Client: My target is the sporulation protein YabP from Eubacteriales: MKNEEYRRMDLAPHNVILENREHLSVSGVSEVISFDENQVSLVTSMGILTVGGQQLHVEKLNLEVGEIAIAGQIEAMVYEEDQLRRRGFWSRLF

My starting nanobody, numbered sequentially along the chain, is: QVQLQESGGGLVQAGGSLRLSCAASGSSISNGIVGWYRQAPGKQREFVAISNARYASFAGSVKGRFTISRDNAKNTVYLQMNSLEPEDTAVYYCNVTLGGANYWGQGTQVTVSA

Predicted structure:
């Protein structure tokens, strides 16, 4: 039997795949904070990610596996500063 | 709860400048993701700019003319708009994503005359 710890860790990876600035696939998503035609904000395992653009719409959403697919004109992607993760990293090394 | 109020809009001649303010109350937005959007009459709202605490990105139509700055002591983010064109005429909205929540302001009118 496989280790339960490994299965839970495998459900957390965050990846971003942007094709032609028109199709965006995001994994490691735990929550959709907001969504409209200009802006999508997501809670990811690597922090809050906000996507800006035009004519944005959801093609697929499966939060049980933490995945979302967004289509439209993708113009920007910005992460919130991950201060807790950076601080935790240093405290573990020292 | 965060509440946002835009200000600084008005009437300006083409080639002129305006600075818009997005003042926040409730919680500090210093670590938030701040966006600027605009909507002209009869058009869809469009992306203008987005920033975190250190980096900003702009729509191509405004790149090189608009910049973002922050005054954390006043809990306010600014959009500096230079070399304005009539096509920049719109209601401008700020948006903040912070702490798992998203907030919109009510907008401020910018009118650029030829």
């Amino acid at each position: 039997m496989k280790n339960e710890e490994y299965r839970r860790m495998d459900l957390a990876p965050h990846n971003v795949i942007l094709e032609n600035r028109e199709h965006l696939s995001v994994s490691g998503v735990s929550e959709v904070i907001s969504f409209d035609e200009n802006q999508v904000s997501l809670v990811t395992s690597m922090g809050i990610l906000t996507v800006g653009g035009q004519q944005l719409h959801v093609e697929k959403l499966n939060l049980e596996v933490g995945e979302i697919a967004i289509a439209g004109q993708i113009e920007a992607m910005v992460y919130e500063e991950d201060q807790l993760r950076r601080r935790g990293f240093w405290s573990r090394l020292f | 709860q965060v509440q946002l109020q835009e200000s600084g809009g008005g009437l300006v001649q083409a080639g002129g400048s305006l600075r818009l303010s997005c003042a926040a109350s409730g919680s500090s937005i210093s670590n938030g993701i701040v966006g600027w959007y605009r909507q002209a009459p009869g058009k869809q709202r469009e992306f203008v700019a987005i920033s975190n605490a250190r980096y900003a990105s702009f729509a191509g139509s405004v790149k090189g003319r608009f910049t973002i700055s922050r005054d954390n002591a006043k809990n306010t983010v600014y959009l500096q708009m230079n070399s304005l064109e009539p096509e920049d005429t719109a209601v401008y909205y700020c948006n903040v994503t912070l702490g798992g929540a998203n907030y919109w302001g009510q907008g401020t009118q910018v009118t650029v005359s030829a």

Consultant: All the structures and binding effects I describe come from computational prediction, not from measurement at the bench.

Client: Is the effect of I50R with R54G on affinity positive, negative, or null?

Consultant: Negative, the prediction says. Both sit in the binder's CDR2, where I50 rests against the target's T50 and V78, and R54 forms a salt bridge with its E81. The variant puts a charge on a largely nonpolar patch and removes the bridging side chain. It has no reliable pose, and either change could be responsible.

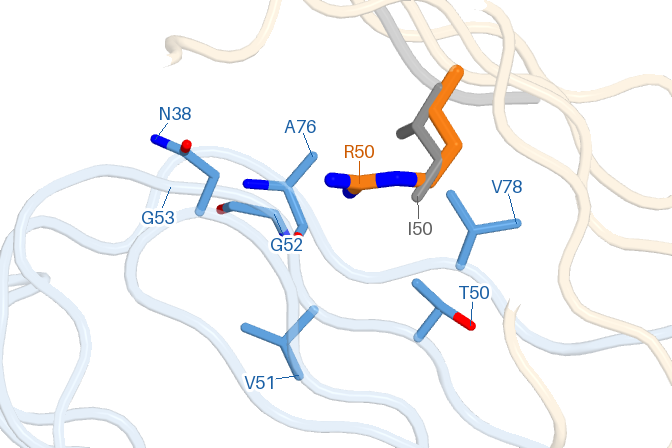
I50R laid onto the parent's pose near target T50, A76 and V78, with the old side chain gray, the new one orange and target residues blue. In every panel, a dashed line is a polar contact in that particular model; the text goes by what most predictions agree on, which may be fewer bonds.

Client: R54H with S57H: good idea or bad idea for binding?

Consultant: Bad idea; predicted binding drops. Histidine is shorter than arginine and mostly uncharged, so it is unlikely to keep the salt bridge to the target's E81. S57, also in CDR2, only grazes the target's E75 and A76, and a ring might crowd them. Without a dependable pose, both explanations are guesses.

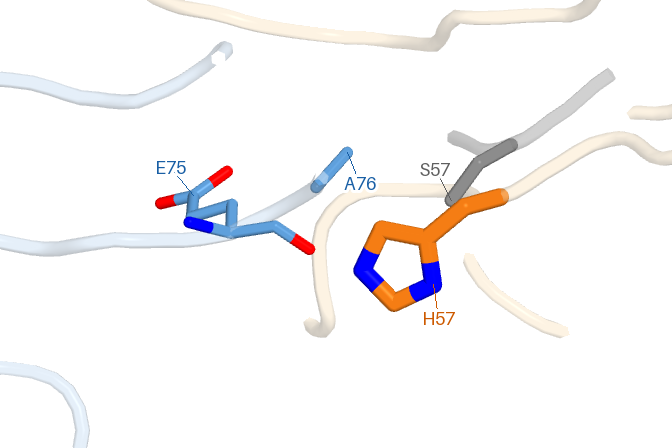
S57H beside target E75 and A76.

Client: Is S51E with G100N something I'd regret ordering, binding-wise?

Consultant: Not really; predicted binding is about unchanged. Position 51 in CDR2 just brushes the target's V78 with either side chain. In CDR3, G100 lightly touches the target's E31, I33 and I48, while N100 settles against its I33 and V43. That closer contact brings no net benefit, so we keep the parent.

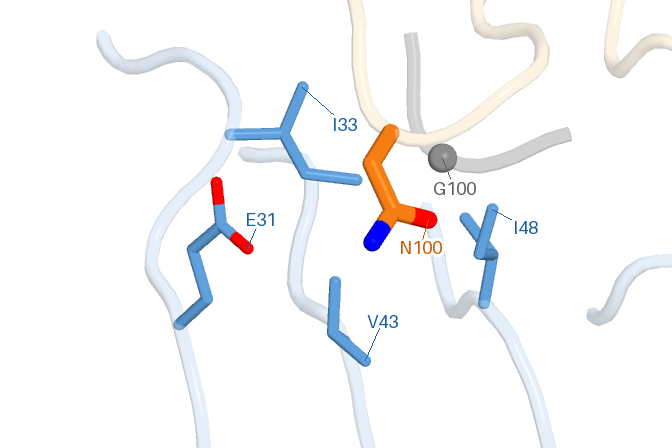
G100N among target E31, I33, V43 and I48.

Client: Would N31T with T97S push affinity up, down, or nowhere?

Consultant: Down, as modelled. N31 in CDR1 makes only a glancing contact with the target's E80. T97 in CDR3 lies against the target's I33 and hydrogen-bonds to its S41. Serine keeps the hydroxyl but drops the methyl group, which might cost packing. The variant's placement is uncertain, though, and N31T could share the blame.

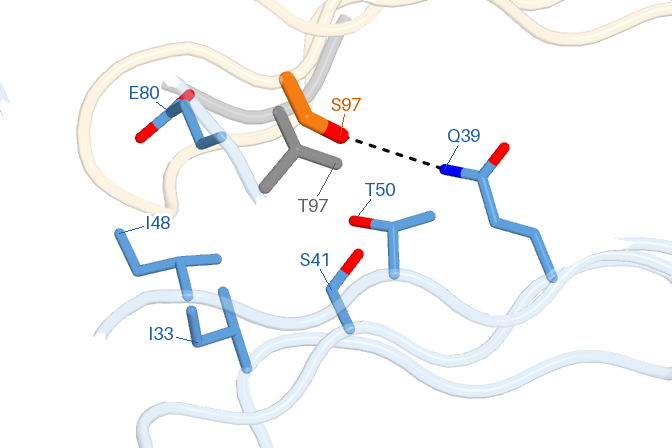
T97S near target I33, Q39 and S41.

Client: How about N31Y with N52M, good idea or bad?

Consultant: Bad; binding is expected to weaken, and no convincing complex emerges. The parent's N52, in CDR2, leans on the target's V78 and hydrogen-bonds to the backbone of its Y79. Methionine has no amide to make that bond. That is a plausible cause, but the bulky tyrosine at 31 arrives at the same time.

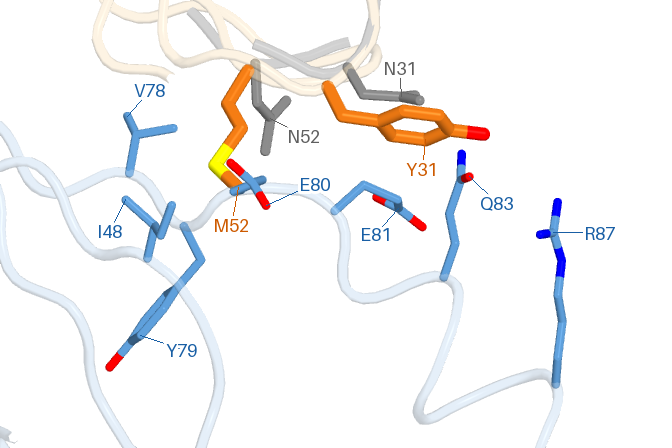
N52M and N31Y laid onto the parent's pose near target V78, Y79, E80 and E81.

Client: Would I regret ordering I50R alone?

Consultant: Probably; predicted binding gets worse. The pose is again unreliable, so this change is harmful even without R54G. I infer that the surface formed by the target's T50 and V78 suits a compact hydrocarbon side chain and offers little to repay stripping water from an arginine.

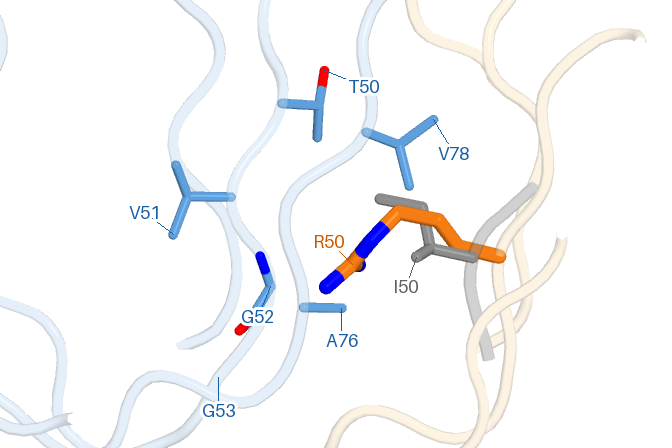
I50R laid onto the parent's pose among target T50, G52, A76 and V78.

Client: And I50K: positive, negative, or null?

Consultant: Negative in the prediction, with no trustworthy pose. Lysine is slimmer than arginine, but it too replaces isoleucine's contact surface for the target's T50 and V78 with a long, charged chain. The matching results suggest that this spot dislikes such side chains generally.

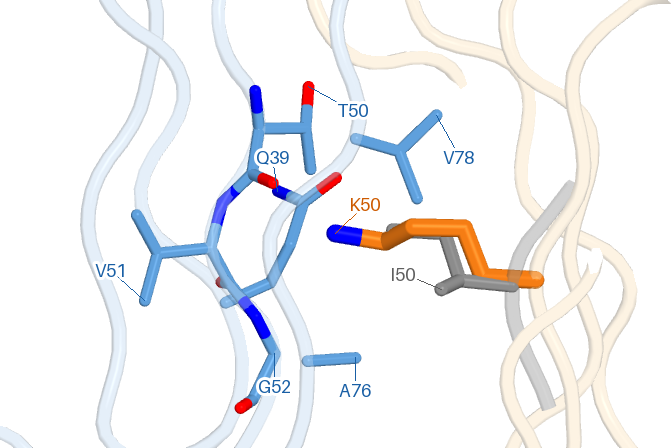
I50K laid onto the parent's pose near target T50, A76 and V78.

Client: R54S: good idea or bad idea?

Consultant: Good idea; predicted affinity rises. The salt bridge to the target's E81 becomes a hydrogen bond from serine to the same residue. Perhaps a short polar group holds E81 at less cost than a long, flexible arginine that has to be pinned in place. This variant becomes the parent.

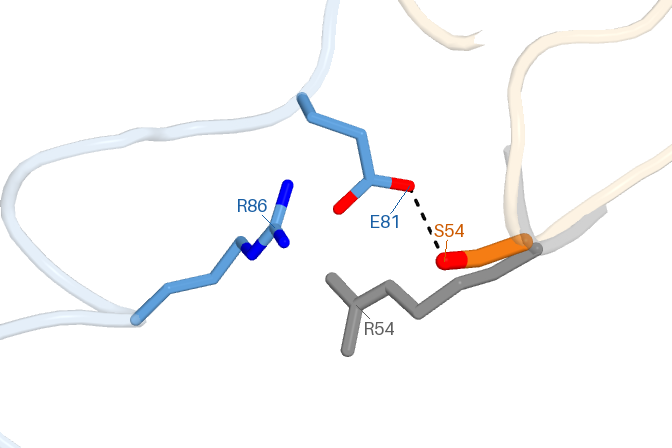
R54S near target E81 and R86.

Client: Is I33S with T97Q an order I'd regret?

Consultant: Very likely; modelled binding gets much worse. The binder's I33, in CDR1, nestles among the target's I48, T50, V78, Y79 and E80, and serine is too small and polar to cover that surface. Glutamine at 97 may also be too long to keep threonine's hydrogen bond to the target's S41. The variant can't be placed with confidence, and I can't separate the two effects.

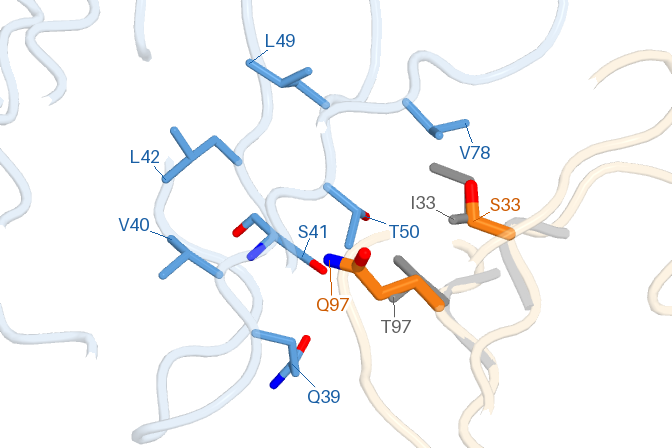
T97Q and I33S laid onto the parent's pose near target Q39, S41, T50 and V78.

Client: What sign does I50M with S54W have for affinity?

Consultant: Strongly negative, by prediction, and the pose is unresolved. Methionine stays nonpolar but lacks the branched shape that isoleucine presents to the target's T50 and V78. Tryptophan puts a large ring where serine's hydroxyl bonds to the target's E81. Either could upset the fit, so this doesn't rule out methionine by itself.

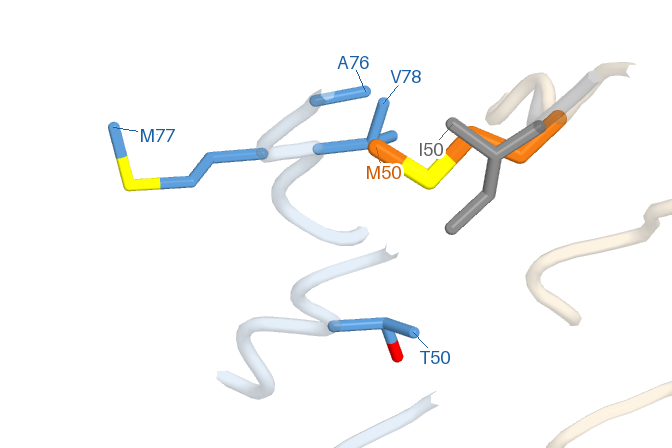
I50M laid onto the parent's pose beside target T50, A76 and V78.

Client: N102A, then: good or bad for binding?

Consultant: Good; computed affinity goes up. N102 in CDR3 sits against the target's S34 and hydrogen-bonds to its Q39, whereas alanine hardly reaches either. Instead, the binder's framework Y37 gains hydrogen bonds to Q39 and the N38 backbone, and its Q44 gains one to the target's Q55. Some packing against the target's I48, T50 and G52 is lost. The smaller residue may let the binder reseat more favorably. This is the new parent.

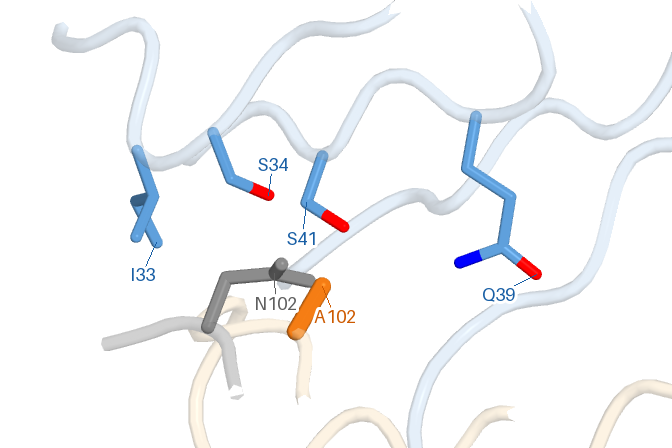
N102A near target S34 and Q39.

Client: Would I be sorry to order N52S?

Consultant: Very probably; predicted binding falls steeply, leaving no credible pose. Serine can hydrogen-bond, but it is probably too short to reach the backbone of the target's Y79 while touching V78, as asparagine does. Together with the earlier methionine variant, this suggests that position 52 needs both the right length and a polar tip.

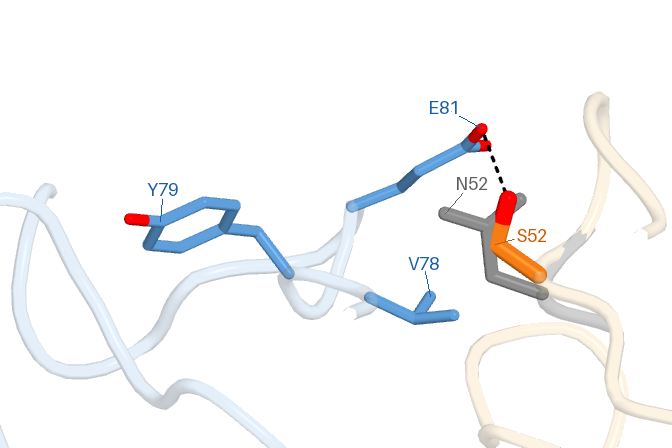
N52S beside target V78, Y79 and E81.

Client: Is N31R positive, negative, or null for affinity?

Consultant: Negative, as computed. In this parent, N31 skims the target's E81, D82 and Q83. Arginine lies against Q83 but brings its positive charge close to the target's R86, and repulsion may outweigh the added contact. The binder's framework W104 also loses its hydrogen bond to the target's D36 and its contact with N38.

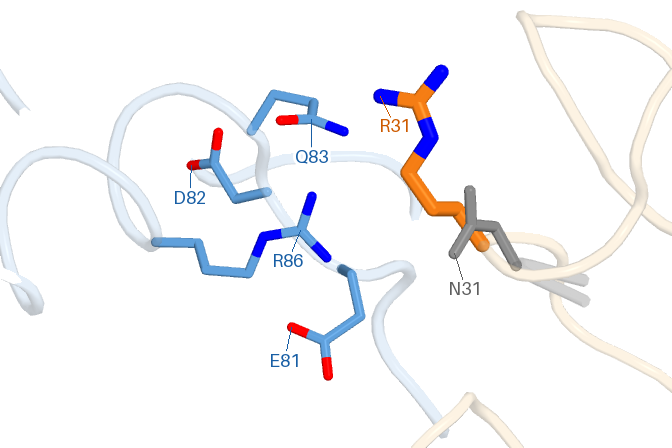
N31R near target E81, D82, Q83 and R86.

Client: S54M with G100H: good idea or bad?

Consultant: Bad idea; modelled binding declines. Methionine gives up the hydrogen bond to the target's E81 and finds no stable partner. H100 bonds to the target's E31 and D82 and touches V43 and L84, but glycine's backbone bonds to S34 and E80 disappear, as does the bond from the binder's G99 to E80. Despite some gains elsewhere, the new contacts apparently don't repay the losses, and neither change can be singled out.

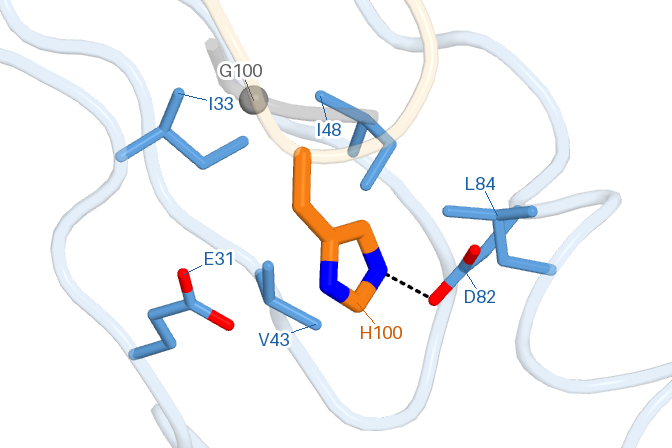
G100H near target E31, V43, D82 and L84, with the parent laid onto the variant's pose.

Client: Is N95Y something I'd regret?

Consultant: Most likely; binding is predicted to be far weaker. N95, at the base of CDR3, hydrogen-bonds to the target's Q39. The variant has no well-defined pose, but I suspect a tyrosine ring is too large for the space and carries its hydroxyl beyond that partner.

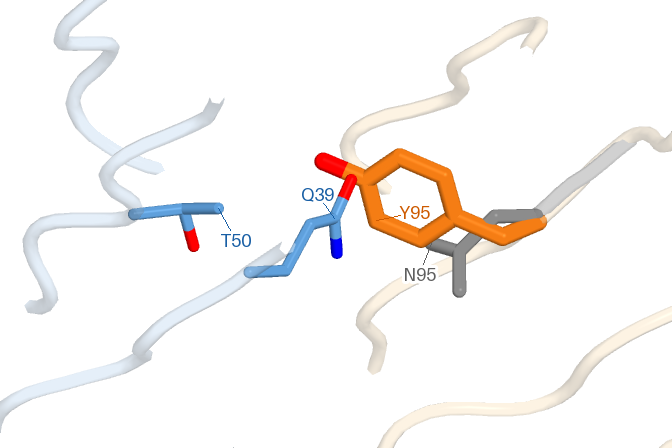
N95Y laid onto the parent's pose near target Q39 and T50.

Client: Does G32A with A101R raise affinity, lower it, or leave it alone?

Consultant: It raises predicted affinity a great deal, though the contacts hardly explain why. Position 32 in CDR1 has no lasting target contact before or after. In CDR3, A101 grazes the target's I33, and arginine merely brushes I33 and S34. The binder's N31 gains a hydrogen bond to the target's R86, while Y37 loses one to the target's N38 backbone. Alanine might stiffen its loop, and arginine might suit the target's acidic surface, but neither is tested alone. Both go into the parent.

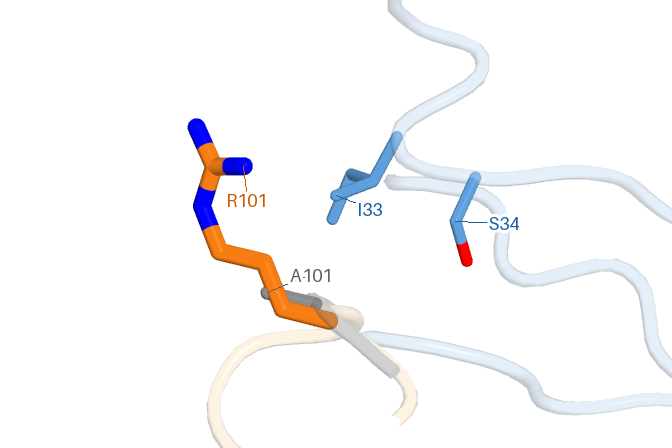
A101R beside target I33 and S34.

Client: L98Y with R101N: good idea or bad for binding?

Consultant: Bad idea; expected binding drops sharply. In CDR3, tyrosine loses L98's faint contact with the target's E80, and N101 only skims the target's I33. Hydrogen bonds to the target's R86, Q54 and E80 vanish, although the binder's R45 gains a salt bridge to D36 and some packing returns. A reshaped loop or the lost charge could be responsible.

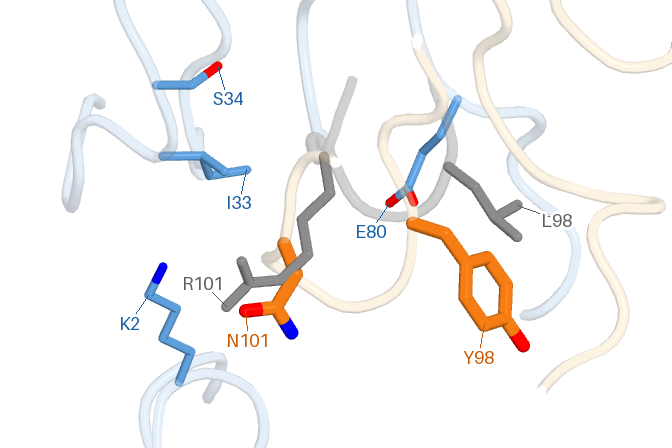
R101N and L98Y near target I33, S34 and E80.

Client: Would I regret I33R with A59P?

Consultant: Very likely; predicted binding is much poorer, with no settled pose. The binder's I33 fits against the target's T50, V78 and E80, and arginine would force a long, charged group onto that partly nonpolar surface. A59 in CDR2 only brushes the target's E75, but proline could distort the backbone, so both remain suspects.

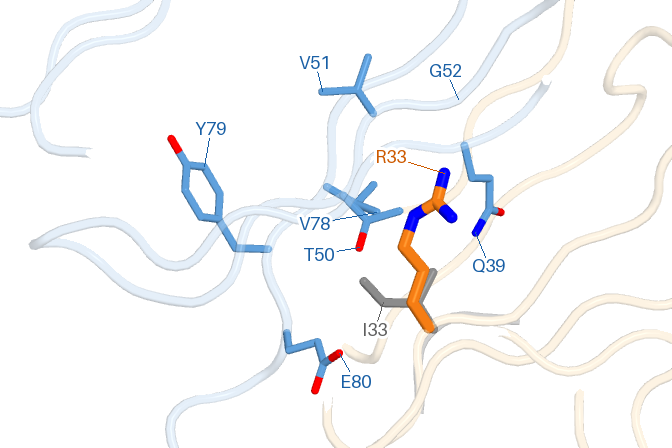
I33R laid onto the parent's pose near target T50, V78 and E80.

Client: Is the effect of G99N positive, negative, or null?

Consultant: Essentially null in the prediction. This CDR3 position bonds to the target's E80 through its backbone, which asparagine does too. The binder's N31 loses its bond to the target's R86 without evident cost, suggesting that bond is dispensable. The parent stays.

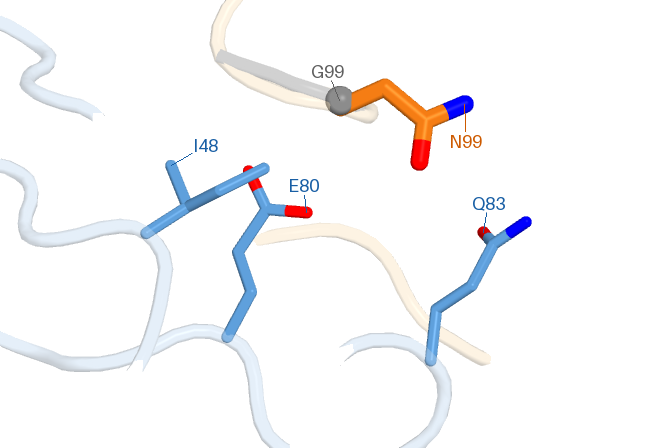
G99N near target I48, E80 and Q83.

Client: Which design comes out best overall?

Consultant: The one carrying G32A, R54S, A101R and N102A. It has a confidently modelled interface and is predicted to bind far better than the starting design: QVQLQESGGGLVQAGGSLRLSCAASGSSISNAIVGWYRQAPGKQREFVAISNASYASFAGSVKGRFTISRDNAKNTVYLQMNSLEPEDTAVYYCNVTLGGRAYWGQGTQVTVSA

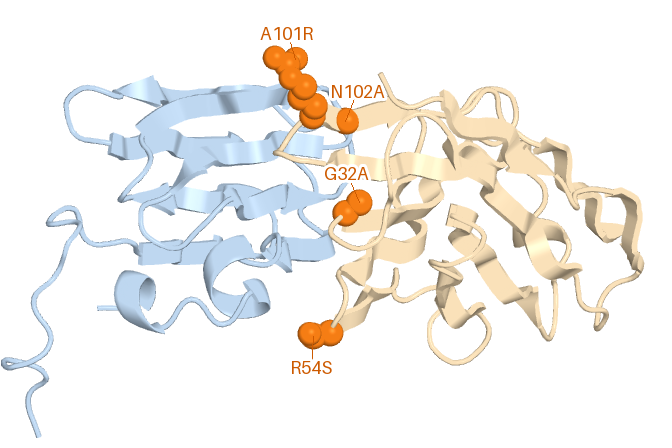
The whole final complex, with the target pale blue, the binder pale orange and the side chains that differ from the start as orange spheres.

Client: So what does this target want from a binder?

Consultant: The predictions favor nonpolar cover for the target's strand surface around T50, A76 and V78, supplied by the binder's I33, F47, I50 and Y55. Around it they favor well-fitted polar groups: N52 for the target's Y79 backbone, S54 for its E81, and Y37, N95 and T97 for its Q39. The binder's Q44, R45 and W104 hold the target's Q55, N38 and D36, while the backbone at binder positions 99 and 100 bonds to the target's S34, S41 and E80. Alanine is favored over asparagine at 102, and A32 with R101 is best kept as a pair.

They disfavor arginine or lysine at binder position 50, arginine at 31 near the target's R86, serine at 52 and tyrosine at 95. Replacing I33 or putting bulk at 54 also looks risky, though that evidence comes only from paired changes.